A minibinder against a putative aldolase from Gaiella occulta

The binder covered a patch of exposed strands on the target, a putative 4-hydroxy-4-methyl-2-oxoglutarate aldolase from Gaiella occulta. The patch was rich in valine and leucine and was bordered by charged loops and a short helix. All structures and binding effects described here were predicted by computation, and none was measured in a laboratory.

Target sequence: MDARIRPMWPGARVSGRAFTVRTPPGQHPSVKEALEIAGPGDVIVIDGAGFLERALWGDRLSLRAQERGIVGIVVDGAVRDVALIEELGFPVFAVASIPTAPQTDLAGEVGTVIECGGRRVEPGDLVVGDADGVVVVPAAAVDDVLGRLPRVAPPAGG

Starting binder, 85 residues: GKSEKEVDELVEKFYKEKLKKFLEEGKTVGELLKEMVNYLKDELEDDDEVGFVLAFRANEDKEAYGKRITFKELKELVEAWEESQ

Structure prediction before any mutation:
Amino acid sequence: MDARIRPMWPGARVSGRAFTVRTPPGQHPSVKEALEIAGPGDVIVIDGAGFLERALWGDRLSLRAQERGIVGIVVDGAVRDVALIEELGFPVFAVASIPTAPQTDLAGEVGTVIECGGRRVEPGDLVVGDADGVVVVPAAAVDDVLGRLPRVAPPAGG
Amino acid sequence: GKSEKEVDELVEKFYKEKLKKFLEEGKTVGELLKEMVNYLKDELEDDDEVGFVLAFRANEDKEAYGKRITFKELKELVEAWEESQ
Repeated sequence: MDARIRPMWPGARVSGRAFTVRTPPGQHPSVKEALEIAGPGDVIVIDGAGFLERALWGDRLSLRAQERGIVGIVVDGAVRDVALIEELGFPVFAVASIPTAPQTDLAGEVGTVIECGGRRVEPGDLVVGDADGVVVVPAAAVDDVLGRLPRVAPPAGG
Repeated sequence: GKSEKEVDELVEKFYKEKLKKFLEEGKTVGELLKEMVNYLKDELEDDDEVGFVLAFRANEDKEAYGKRITFKELKELVEAWEESQ
């Protein structure tokens, strides 16, 4: 699949650990579940199967994500409300923008290995994105780098 | 050429050596990929395939999306990206 994932507004940049979502085409329940579980420093990565006829994400979810310390989202699918998302400064990378609301009939999965834009993404992989593109760094490489540093408790409130 | 596993091990070694500094300096995806090409050029042949890029847009005409690309394609993308800077 040739999914052209790109920043949805100029200057969007993201760096964080993947919290993964697989959703049936155009379906929303697992995206909302991810917002309840993902936390500070996470990038939500959504395998929306490249389905572009319904938005999986918008400005209201972006505001909720910011409140939880989620640092951005990468969607193999469509989003909406790009101008409002830009005003929030929330990094969104996606294939397309479309105003149509998602459906809520079918759940997917969170926290599993997924494919996003044809690339395998595992929970905890480091995702780095900007105007040049998006790369996925295997969690094993990132964990090794972090494992060379003393373990410190994260600050309260993210 | 090298197998996928051998290439992935070399890319992992690159990240173990360079990732911390990259994150600290706030470099762009293009800058990261340029450093990776320089790191891998003595290890990989043109036909070897690299599988870390979800998306790379070097310019309006040259881009890669999805799974694996050849090391030759990666080098060409980085060169095109450098020319557009």

In the starting model, the binder's first strand (Leu54 to Arg57) made backbone hydrogen bonds with target Val134 and Asp132. Its first helix lay across target Leu126, Val128, Val137 and Val142, and its second strand met target Ala3 and Arg4. Each variant was made from, and compared with, the best design up to that point, called the parent sequence. All swaps were in the binder.

Variant 1. With lysine 27 to glutamine and tyrosine 65 to isoleucine, the binder was predicted to bind the target worse. Loop residue Lys27 had held no steady contact, and Gln27 only grazed target Arg13. On the second strand, Ile65 rested against target Ala3 and Arg4 as the tyrosine had, while binder Leu54 lost touch with target Ile5. The packing may have loosened, but the two swaps could not be judged separately.

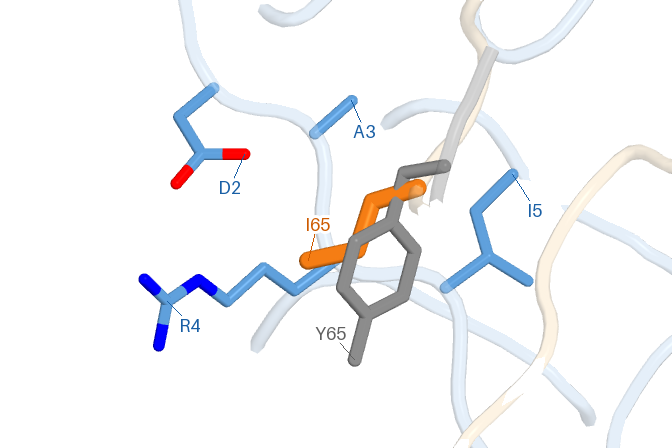
Tyrosine 65 to isoleucine beside target Asp2, Ala3, Arg4 and Ile5, with the old side chain gray, the new one orange and target residues blue. Each close-up shows one of several predicted models, with close polar atoms joined by dashes; a bond that most other predictions lack is treated as absent in the text.

Variant 2. Predicted binding after glycine 26 to glutamate and alanine 55 to valine was far worse than that of the parent sequence. No reliable docked arrangement emerged. Binder Gly26 had bonded to target Arg13 through its loop backbone, and Ala55 had paired with target Val134. Losing glycine's flexibility or crowding the paired strand could each have been responsible.

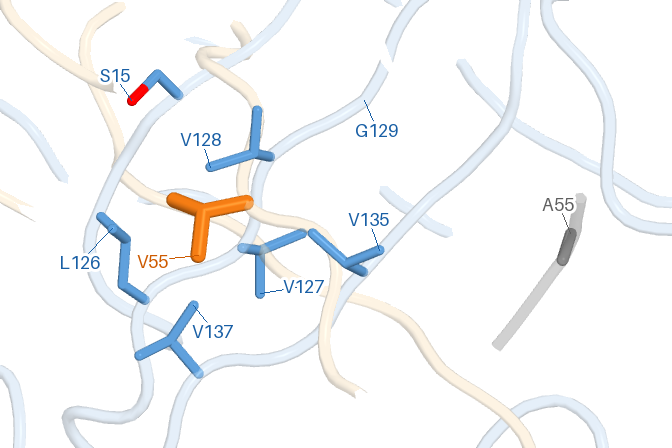
Alanine 55 to valine, overlaid on the parent's pose, with target Leu126, Val128, Val135 and Val137.

Variant 3. After lysine 16 to valine and glycine 51 to aspartate, the computed affinity was much lower. The binder's placement became uncertain. Its Lys16 had leaned from the first helix onto target Asp144, and the backbone of loop residue Gly51 had bonded to target Arg119. Valine is a poor helix former and aspartate restricts a loop more than glycine does, so either was a plausible cause.

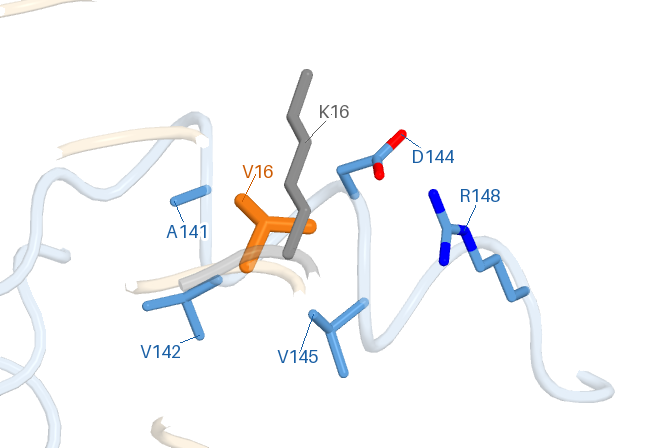
Lysine 16 to valine, overlaid on the parent's pose, with target Ala141, Asp144 and Val145.

Variant 4. Given leucine 19 to tryptophan and leucine 23 to isoleucine, the binder was expected to bind far worse. The model could not settle on a complex. Both leucines had reached from the first helix to target Leu126, and Leu19 also met target Val142. A bulky ring, a branch close to the backbone, or both may have spoiled this hydrophobic fit.

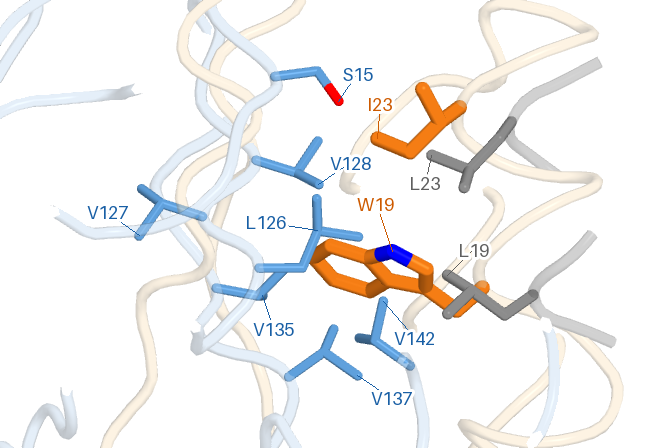
Leucine 19 to tryptophan and leucine 23 to isoleucine, overlaid on the parent's pose, with target Leu126, Val137 and Val142.

Variant 5. Modelled binding after valine 29 to glutamine fell far below that of the parent sequence. No dependable binding mode remained. At the start of the binder's second helix, Val29 had nestled against target Val128, Asp130, Asp132 and Gly133, with a backbone hydrogen bond to Asp130. This niche probably needed a compact nonpolar group, and glutamine is both longer and polar.

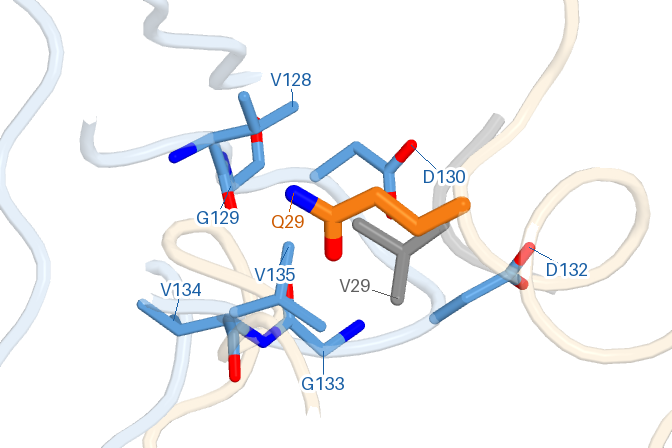
Valine 29 to glutamine, overlaid on the parent's pose, with target Val128, Asp130, Asp132 and Gly133.

Variant 6. After glutamate 12 to glutamine and tyrosine 65 to tryptophan, the predicted affinity was much lower. The docking was too uncertain to interpret. Binder Glu12 had touched target Ala141 from the first helix, and Tyr65 had covered target Ala3 and Arg4. One swap removed a charge and the other enlarged a ring, but the old contacts did not explain so large a loss.

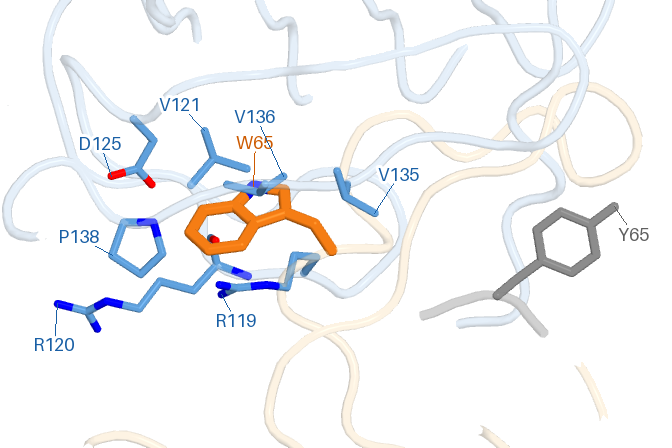
Tyrosine 65 to tryptophan, overlaid on the parent's pose, with target Arg119, Val121 and Val136.

Variant 7. With phenylalanine 56 to asparagine, the binder was predicted to bind far worse. It had no well-defined position on the target. Phe56, in the binder's first strand, had contacted only target Asp132, which seemed too little to account for the result. The ring may also have supported the binder's own fold, a role a small polar residue would fill poorly.

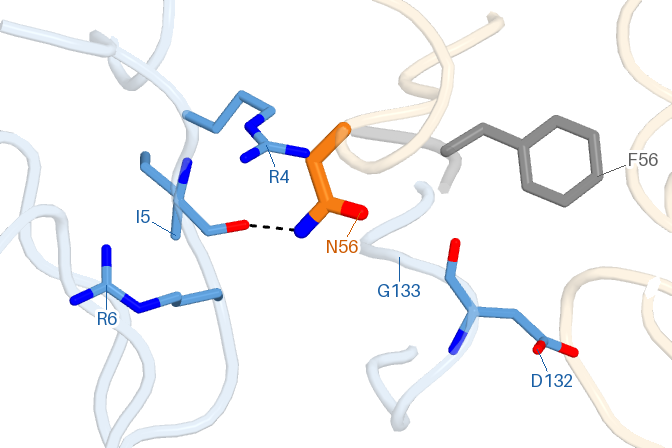
Phenylalanine 56 to asparagine, with target Arg4, Arg6, Asp132 and Gly133.

Variant 8. Computed binding after lysine 16 to glutamine was on par with that of the parent sequence, which was retained. Where the lysine had rested against target Asp144, the glutamine formed a hydrogen bond to it. Meanwhile, binder Tyr15 lost its contact with target Pro138. A positive charge therefore appeared unnecessary here, and another long polar side chain could serve.

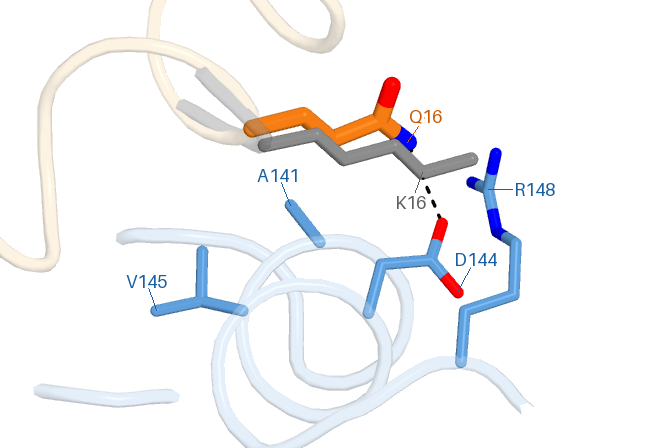
Lysine 16 to glutamine, with target Ala141, Asp144, Val145 and Arg148.

Variant 9. After threonine 28 to lysine and valine 29 to isoleucine, the expected affinity was much lower. No trustworthy complex was obtained. Binder Thr28, just before the second helix, had hydrogen-bonded to target Asp132, and Val29 had filled the adjoining niche. Lysine complements aspartate in charge but may have been too long to replace that bond, or isoleucine may have overfilled the niche.

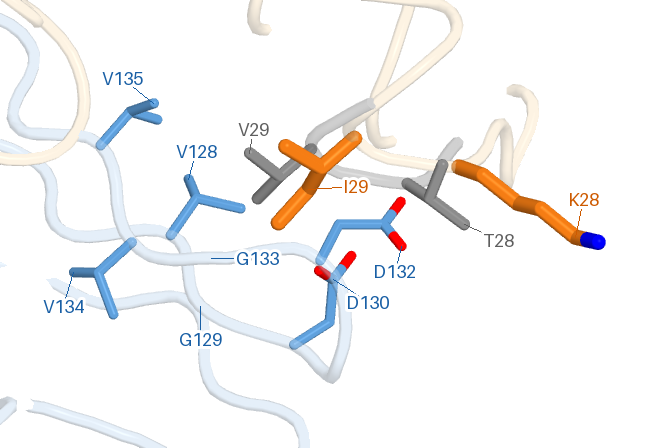
Threonine 28 to lysine and valine 29 to isoleucine, overlaid on the parent's pose, with target Val128, Asp130 and Asp132.

Variant 10. Given leucine 19 to aspartate, the binder was predicted to bind far worse. Its orientation on the target was left unresolved. The swap put a charge where the leucine had met target Leu126 and Val142, and shedding water to sit against such hydrocarbon groups was probably costly.

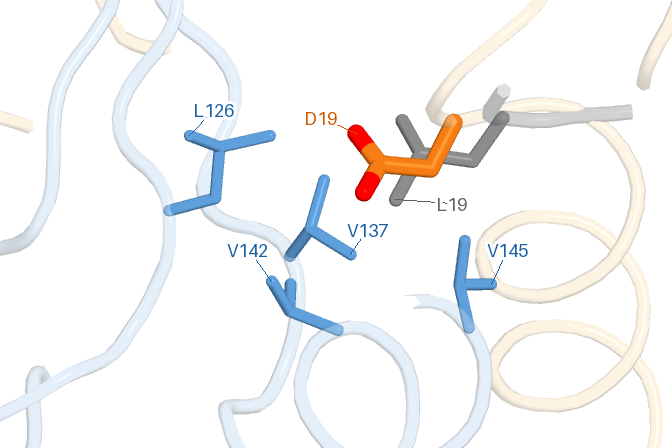
Leucine 19 to aspartate, overlaid on the parent's pose, with target Leu126, Val137, Val142 and Val145.

Variant 11. Modelled binding after leucine 54 to asparagine and arginine 57 to glutamate was far worse than that of the parent sequence. The binder no longer docked convincingly. Its Leu54 had sat among target Ile5, Cys116, Arg119, Val134 and Val136, and its Arg57 had paired backbone to backbone with target Asp132. A polar group in a largely hydrophobic pocket and an acid near an aspartate were both possible penalties.

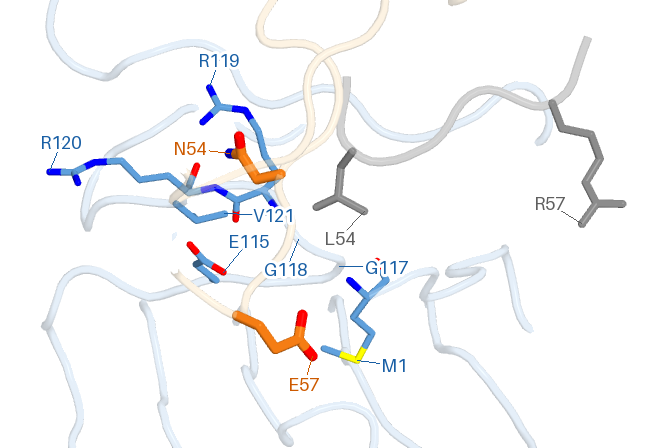
Leucine 54 to asparagine and arginine 57 to glutamate, overlaid on the parent's pose, with target Gly117, Gly118 and Arg119.

Variant 12. After lysine 27 to glutamine and leucine 54 to methionine, the predicted affinity was higher, and this variant became the parent sequence. Binder Gln27 again only brushed target Arg13. Met54 kept the backbone bond to target Val134 and most of the leucine's neighbours, giving up target Val136 but reaching Val74 and Gly117. A flexible nonpolar chain may have suited the pocket, although neither swap was tested alone.

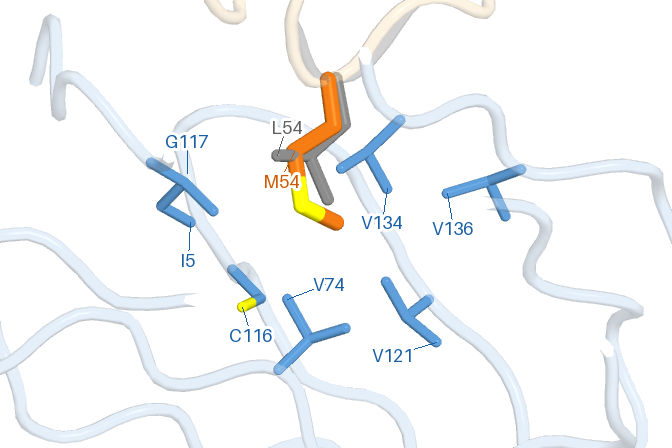
Leucine 54 to methionine, with target Ile5, Val74, Cys116, Gly117 and Val134.

Variant 13. With glycine 26 to aspartate and arginine 57 to lysine, the binder was expected to bind worse. Its Gly26 now scarcely reached target Arg13, whereas Asp26 formed a salt bridge with it. Lys57 preserved the backbone bond to target Asp132 but lacked the arginine's packing against target Arg6. The new salt bridge apparently did not offset that loss, the stiffer loop, or both.

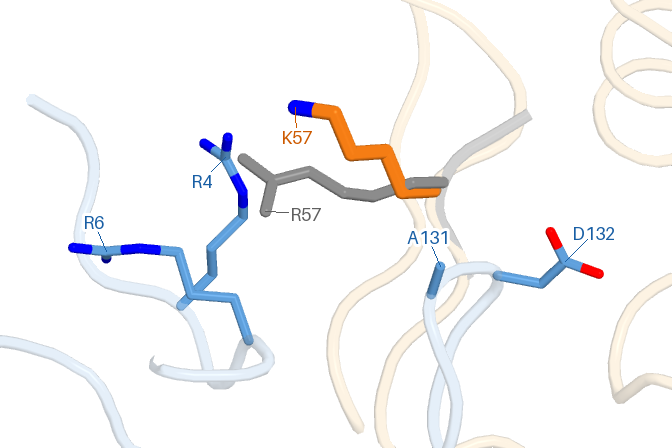
Arginine 57 to lysine, with target Arg4, Arg6, Ala131 and Asp132.

Variant 14. Computed binding after threonine 28 to serine and glycine 66 to tyrosine was far below that of the parent sequence. No clear binding arrangement was found. Binder Thr28 had bonded to target Asp132, and loop residue Gly66 had skimmed target Gly117, Gly118 and Arg119. A ring may have lacked room there, though serine, despite keeping a hydroxyl, could also have contributed.

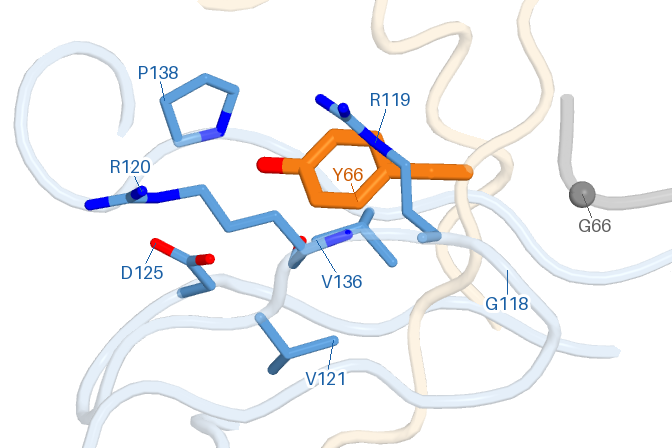
Glycine 66 to tyrosine, overlaid on the parent's pose, with target Gly118, Arg119 and Val121.

Variant 15. After leucine 33 to isoleucine, the modelled affinity was higher, and the swap was carried into the parent sequence. From the second helix, the leucine had hardly met target Val135, whereas the isoleucine packed against it. Binder Val29, Ala55 and Tyr65 gained contacts with target Gly129, Val134 and Asp2, respectively. Binder Phe52 lost its backbone bond to target Val136, and Phe56 left target Asp132. The shifted branch seemed to seat the binder more snugly overall.

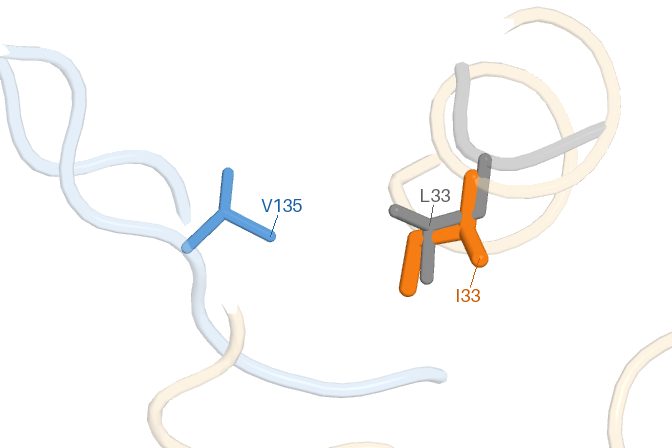
Leucine 33 to isoleucine, with target Val135.

Variant 16. Given alanine 55 to methionine, the binder was predicted to bind far worse. Met55 retained the backbone bond to target Val134 but packed against target Arg4 instead of that valine. Binder Leu19 lost target Val137, and Gly66 lost a backbone bond to target Arg119. Binder Arg68 also moved away from Arg119, yet easing this repulsion did not compensate. The extra bulk probably displaced the binder, which would also fit the earlier result with valine.

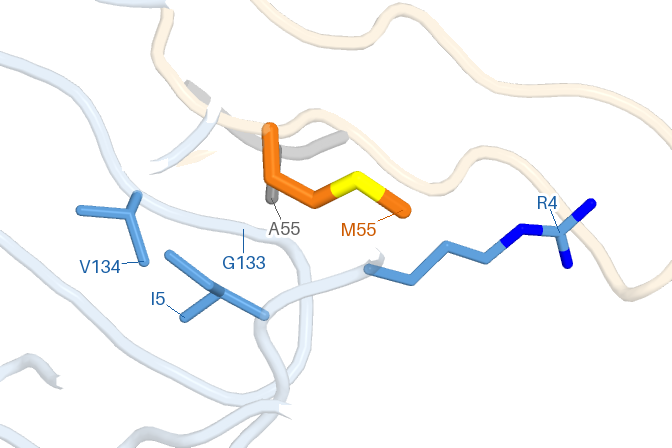
Alanine 55 to methionine, with target Arg4, Ile5, Gly133 and Val134.

Variant 17. Predicted binding after glycine 51 to tryptophan was far worse than that of the parent sequence. The glycine's backbone bond to target Arg119 gave way to a glancing contact. Binder Gly66 traded its own bond to Arg119 for one to target Gly117, Arg68 drew away from Arg119, and Tyr65 lost target Asp2. Together with the aspartate variant, this suggested that the loop needed glycine's small size or backbone freedom.

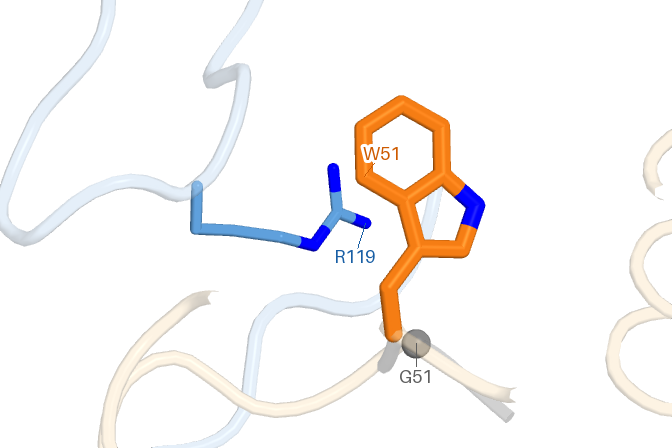
Glycine 51 to tryptophan, with target Arg119.

The best design was variant 15, which carried lysine 27 to glutamine, leucine 33 to isoleucine and leucine 54 to methionine. It was predicted to bind far better than the starting binder, with a confidently modelled interface in which Met54 also touched target Val136.

Final sequence: GKSEKEVDELVEKFYKEKLKKFLEEGQTVGELIKEMVNYLKDELEDDDEVGFVMAFRANEDKEAYGKRITFKELKELVEAWEESQ

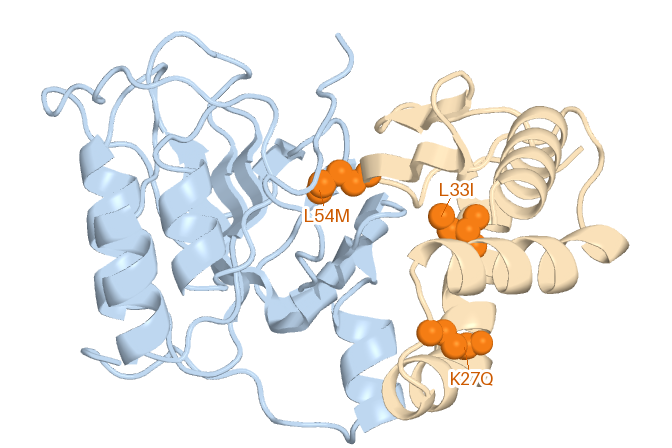
The final complex, with the target pale blue, the binder pale orange and the side chains that differ from the start as orange spheres.

For this target, the predictions favored backbone pairing along its Asp132 to Val134 stretch, supported by closely fitted nonpolar side chains. On the binder, that meant leucine at 19 against target Leu126 and Val142, valine at 29 beside target Val128, and isoleucine at 33 on target Val135. The paired strand did best with a small alanine at 55 and phenylalanine at 56, and glycine at 51 preserved the bond to target Arg119. Position 16 accepted lysine or glutamine.

Evidence from paired swaps was less certain, but it favored methionine at 54 in the pocket by target Cys116, threonine at 28 and arginine at 57 near target Asp132, leucine at 23, tyrosine at 65, and glycine at 26 and 66. The predictions argued against polar or charged groups at the hydrophobic contacts, against added bulk at 51 or 55, and against assuming that a new salt bridge would make up for a poorer fit.